The target was coatomer subunit epsilon from the spider Trichonephila inaurata madagascariensis, possibly a single domain of the protein. Its binding site was a largely helical surface with aromatic, aliphatic and charged side chains.

Target sequence: MANQSTPDLLFEIRNSFFIGNYQYCINEAQKLKHLRHYEFNDPNVTLEKDVFMYRAYIAQHKYGVVINDITSSSEPELQHIKMLAVYLSGNPDKKKDVVVSLENKLQNVNPDDKILPLIAGLIYYLEEV

Starting sequence of the 93-residue minibinder: MRRKLIKLVAEKLEKLLKEWEEEKKELVKTLNERIKELEKDPDDEESKKKAEQYKKDLKSYGSENRPEDEPIIEALLEFIERLEEREEEEKKR

In silico complex, binder last:
Amino acid sequence: MANQSTPDLLFEIRNSFFIGNYQYCINEAQKLKHLRHYEFNDPNVTLEKDVFMYRAYIAQHKYGVVINDITSSSEPELQHIKMLAVYLSGNPDKKKDVVVSLENKLQNVNPDDKILPLIAGLIYYLEEV
Amino acid sequence: MRRKLIKLVAEKLEKLLKEWEEEKKELVKTLNERIKELEKDPDDEESKKKAEQYKKDLKSYGSENRPEDEPIIEALLEFIERLEEREEEEKKR
Repeated sequence: MANQSTPDLLFEIRNSFFIGNYQYCINEAQKLKHLRHYEFNDPNVTLEKDVFMYRAYIAQHKYGVVINDITSSSEPELQHIKMLAVYLSGNPDKKKDVVVSLENKLQNVNPDDKILPLIAGLIYYLEEV
Repeated sequence: MRRKLIKLVAEKLEKLLKEWEEEKKELVKTLNERIKELEKDPDDEESKKKAEQYKKDLKSYGSENRPEDEPIIEALLEFIERLEEREEEEKKR
């Protein structure tokens, strides 16, 4: 049975992210994590929530949170966000390792992966400065 | 070759930036709709406070560009601009 009136659980997260209120974005995402709501079990909603939350953490320069929370079992999009956090917080040798890994991944880009091009653009920009 | 990868990334980023602009338009539309709903009962103080907060949020979107977006977006716009300038200079040679 289709749920035609599913509330937009992500509106507060999206709105706060786009206006630059990153702490509120993180707080709202953490609230959803602790709710026992059946829409919270939708993996696409969970992924989008986590993408906004970890991008907000990066915007706050909290790279350690991103690196510690995201594992090899996390969704590919989150692993790409972790690559960015490692780059931004890493020493020059770690930055070089990330660039090598990034360029290997870019050889076979999944057309549906919107996070890999995003982090790649920022990393290439920073490599030029 | 890295130059090919950079061009691929730039093309995908331009598409992503357009999608983000459309998402911002939808958020503004939703903010206006929610403000209208929250203001239906002028005696509800919680709804009035929320509507006032949403009106402040709308100012951040503005009719002009917002002040600061995520640092990634600003850097990406500069990156694309530099690539376009470099290509134009190479064609003039």

All structures and outcomes came from computational prediction of the complex and its interface, and none was measured. Each design was made by mutating the best binder so far, termed the parent sequence, and was compared with it.

The first design was L16K+F79L. Binder L16 had packed against target K114, and F79 against target G121, Y124 and Y125. The target was predicted to be engaged less well than by the parent sequence. K16 lay near target R55, suggesting charge repulsion, and L79 no longer reached target Y124. The two effects were not separated.

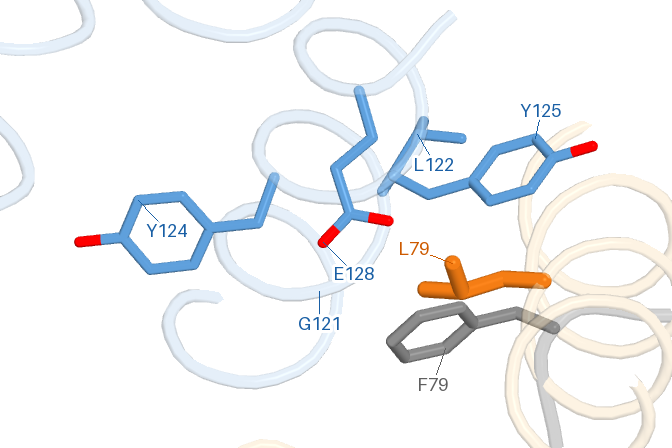
F79L beside target G121, Y124 and Y125, with the old side chain in gray, the new one in orange and target residues in blue. Throughout, dashed lines are the polar contacts of just the one model drawn; some don't hold up in repeat predictions, and the text doesn't count them.

In V9I+L31D, the original valine had contacted target L106 and A120, and the leucine target F11 and N15. Predicted binding dropped sharply. I9 exchanged target L106 for P117, while D31 hydrogen-bonded to target N15 but left F11. Replacing nonpolar packing with a carboxylate, which is costly to shield from water, was a plausible cause.

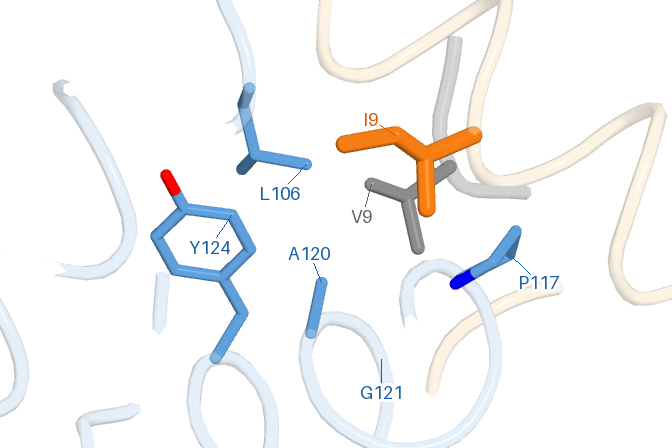
V9I with target L106, P117 and A120.

R34Y+I72W replaced an arginine resting on target F11 and an isoleucine against target L118 and L122. The variant was expected to associate about as readily as the parent sequence. Y34 stayed on target F11, and W72 additionally reached target I58 and L84, so broader nonpolar contact brought no evident benefit.

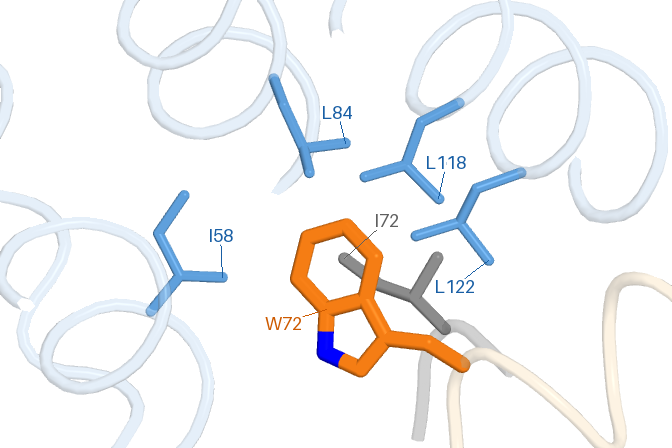
I72W among target I58, L84, L118 and L122.

V9I was next paired with S60Y. V9 had touched target L106 and A120, and S60 target I19. Predicted affinity held steady. I9 added target P117, and Y60 remained on target I19. This tolerance of isoleucine pointed to L31D as the likelier source of the earlier drop.

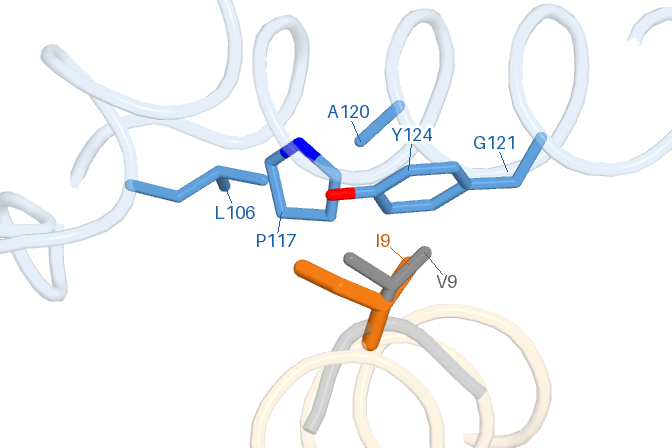
V9I near target L106, P117, A120 and Y124.

L27N+E78A altered a leucine lying across target F11, R14, N15 and F18, and a glutamate hydrogen-bonded to target Y125. The modelled complex seemed about as tightly bound as before. N27 retained only target F11, and A78 packed on target Y125 without the hydrogen bond. New bonds from binder R82 and R86 to the target backbone may have compensated.

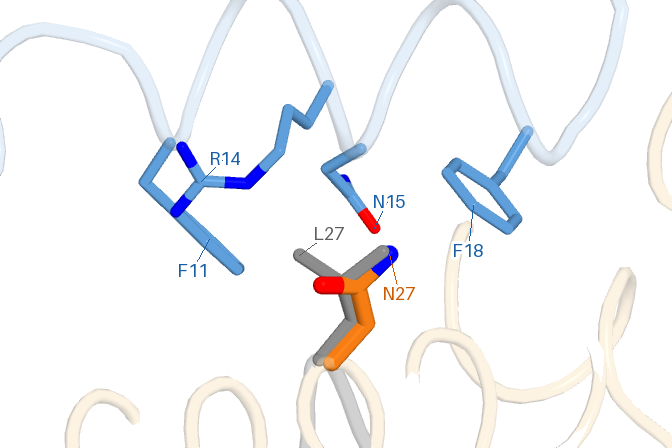
L27N facing target F11, R14, N15 and F18.

L5R changed a leucine that had contacted target E103 and L106. In the prediction, the target was engaged as well as by the parent sequence. R5 still lay against target L106, presumably through its aliphatic stem, but formed no salt bridge with target E103.

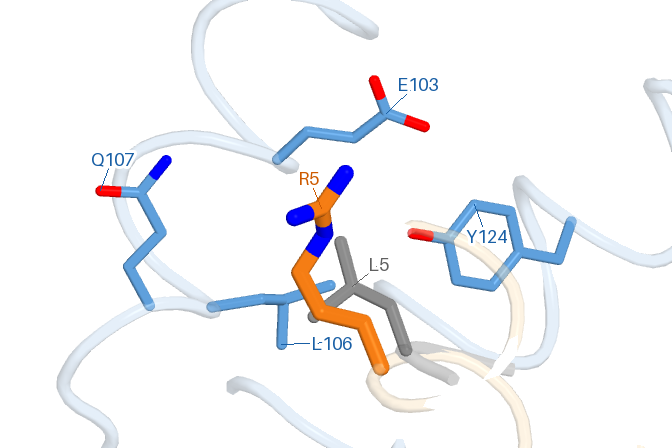
L5R beside target E103 and L106.

Y61M replaced a loop tyrosine that had hydrogen-bonded to target N15 and packed against target F18 and I19. Computed binding fell steeply. M61 kept only target I19, and several contacts elsewhere disappeared. Methionine offered neither ring nor hydroxyl, which probably together anchored the loop.

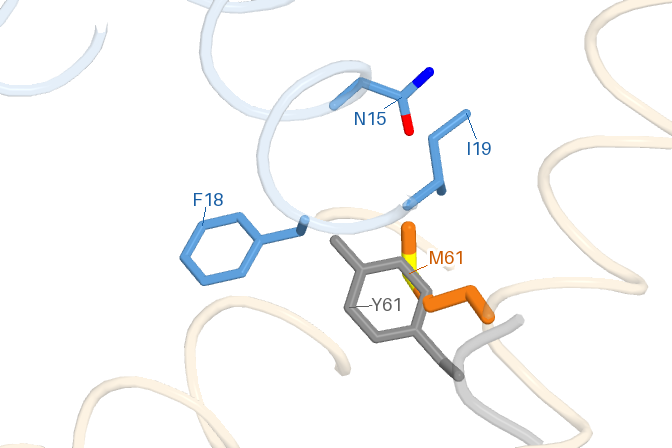
Y61M with target N15, F18 and I19.

F79Q removed the ring that had covered target G121, Y124 and Y125. The variant was predicted to associate more readily and became the parent sequence. Q79 touched only target Y125, and the pose shifted. Binder L16, E23 and P67 gained packing on target L118, R14 and F17, respectively, while binder E70 lost its hold on target F17, Y22 and R55. A smaller, polar side chain may have let the binder settle differently, although the local contacts did not explain the gain.

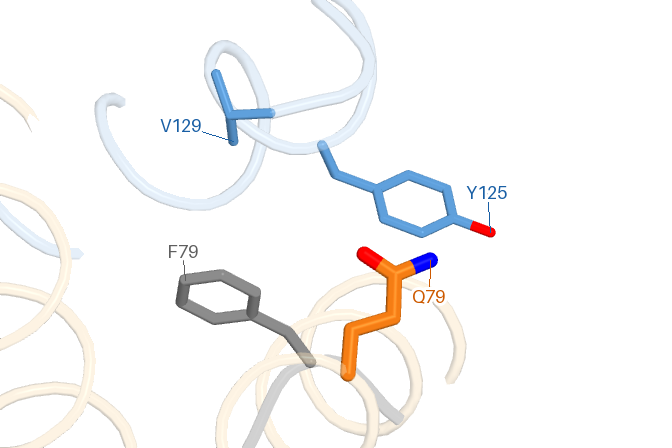
F79Q near target Y125 and V129, with the old binder superimposed on the new pose.

K24Y was introduced where the lysine had rested on target F18. Expected affinity fell. Y24 of the binder also contacted target F18, but binder W20 lost its contact with that ring, and binder E23 its packing on target R14. The bulky tyrosine may have crowded its neighbours.

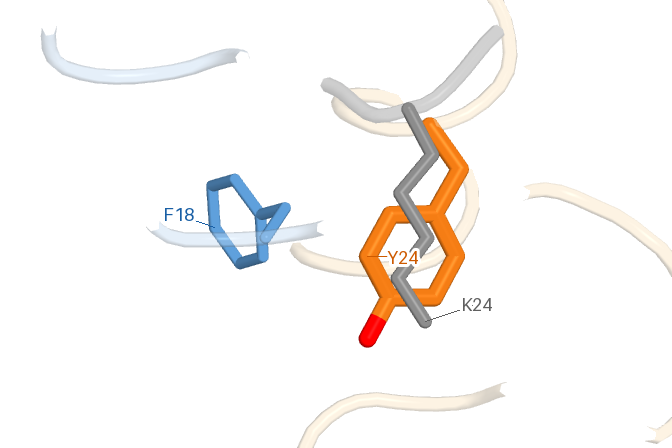
K24Y beside target F18.

In W20L+P67V, the tryptophan had spanned target F18 and L118, and the proline target F17 and F18. The predicted complex seemed more loosely bound. Both replacements kept only target F18. Reduced reach at position 20 or lost loop rigidity at position 67 could have been responsible.

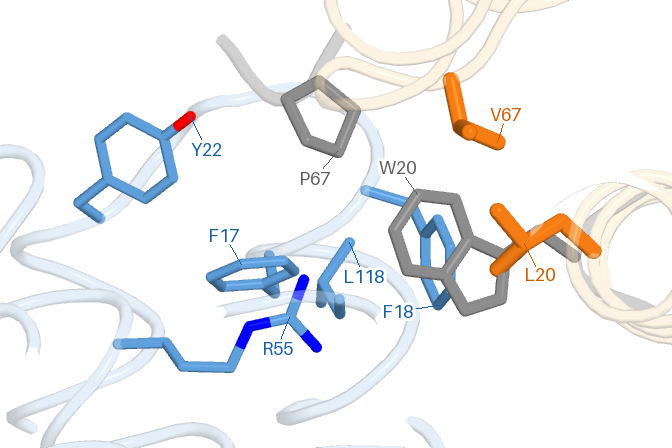
W20L+P67V with target F17, F18, Y22, R55 and L118.

M1A shortened the terminal methionine, which had only grazed target Q107. Modelled engagement of the target matched that of the parent sequence. A1 made no stable contact, consistent with a terminus that contributed little.

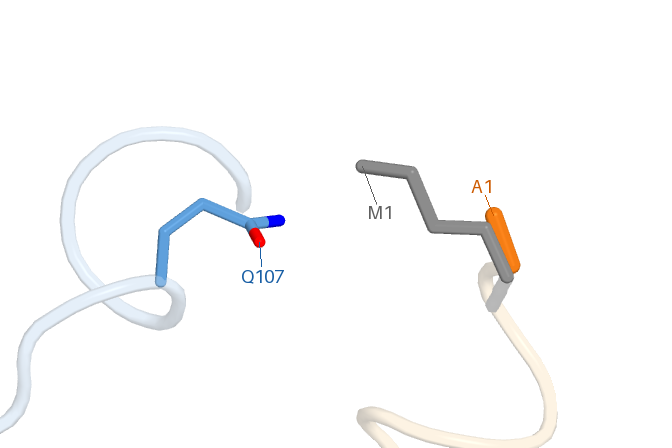
M1A near target Q107.

E19D modified a glutamate that had both packed against target K114 and formed a salt bridge with it. Predicted binding stayed level. D19 lost the packing but preserved the bridge, suggesting that side-chain length mattered little here.

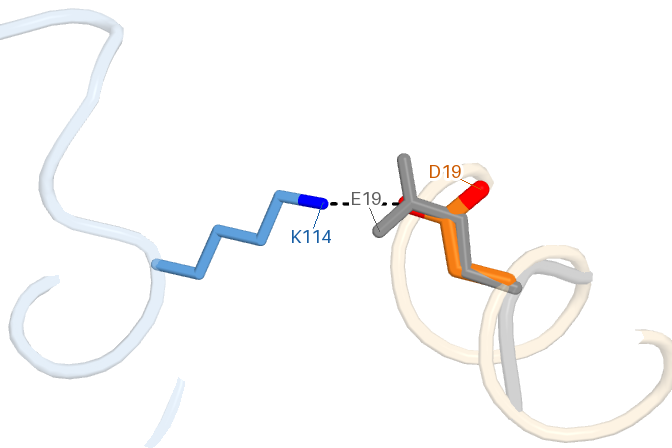
E19D opposite target K114.

L5R was then combined with D69E. L5 had contacted target E103 and L106, while D69 had bridged to target R55 and packed against target L122. This variant was computed to associate more readily, and both mutations entered the parent sequence. R5 only brushed the target, and E69 kept the aspartate's partners. Because L5R alone had been neutral in an earlier background, better salt-bridge geometry from the longer glutamate was a possible explanation, but D69E was never tested alone.

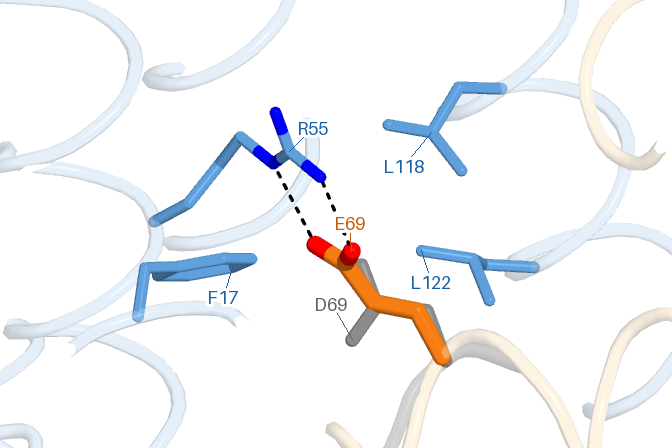
D69E among target F17, R55, L118 and L122.

N65Y+I73L changed a loop asparagine in marginal contact with target F18, I19 and G20, and an isoleucine against target L118. Predicted affinity declined. Y65 packed against target I19 and G20, and L73 extended to target G121 and L122. These added contacts did not account for the decline.

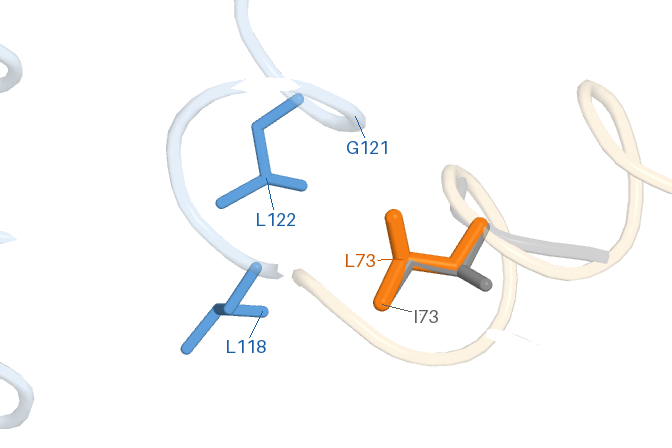
I73L with target L118, G121 and L122.

E70A truncated a glutamate that by now scarcely reached target F18. The complex seemed just as tightly bound in the model. A70 had no persistent target contact, while binder E68 gained a hydrogen bond to target Y22. The glutamate at position 70 appeared dispensable in this pose.

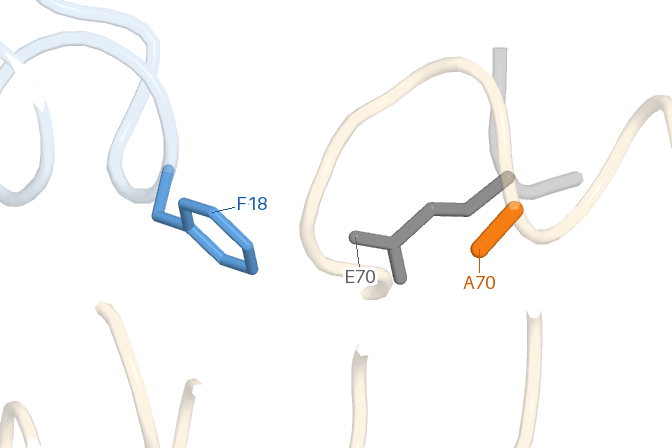
E70A near target F18.

In E68P+L76F, the glutamate had lightly touched target Y22, and the leucine had lain on target G121 and Y125. The target was predicted to be engaged about as well as by the parent sequence. P68 contacted target F17, Y22 and A59, and F76 added target Y124, while binder P67 left target F17. The extra packing again gave no net advantage.

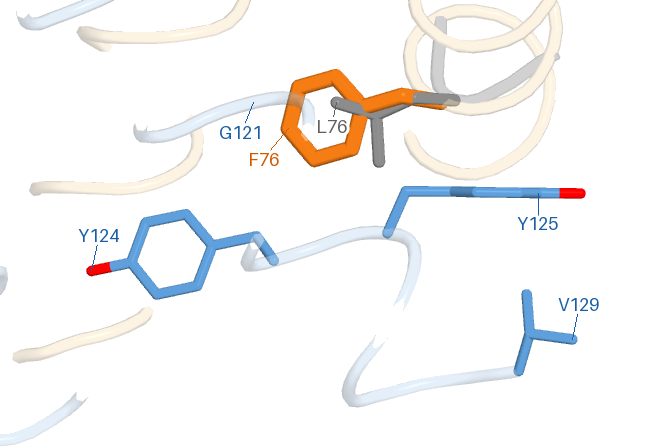
L76F beside target G121, Y124, Y125 and V129.

The best design overall carried L5R+D69E+F79Q. It was predicted to bind far better than the starting sequence, with a confidently modelled interface.

Final sequence: MRRKRIKLVAEKLEKLLKEWEEEKKELVKTLNERIKELEKDPDDEESKKKAEQYKKDLKSYGSENRPEEEPIIEALLEQIERLEEREEEEKKR

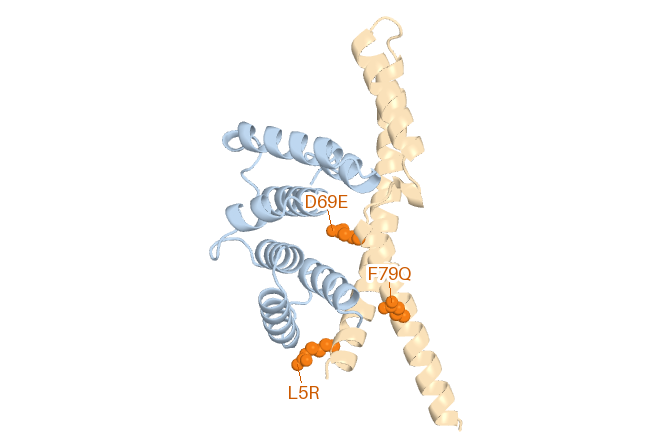
The final complex, with the target in pale blue, the binder in pale orange and the side chains at L5R, D69E and F79Q as orange spheres.

Overall, the predictions favored a binder that covered target F11, N15, F18 and I19 and reached across to target L118, L122 and Y125. The clearest requirement was tyrosine at binder position 61, supplying both packing and a hydrogen bond to target N15. Evidence from paired mutations supported a nonpolar residue at 31 and retention of the W20 and P67 pair. Glutamine was preferred to phenylalanine at 79, and lysine to tyrosine at 24. Acidic side chains at 19 and 69 complemented target K114 and R55, with either length tolerated at 19 and glutamate tentatively favored at 69. Positions 1, 5 and 70 were permissive. The predictions argued against methionine at 61 and, less directly, against aspartate at 31, lysine at 16 and the N65Y+I73L combination. Adding bulk to gain contacts did not improve predicted binding in the designs that did so with aromatic residues.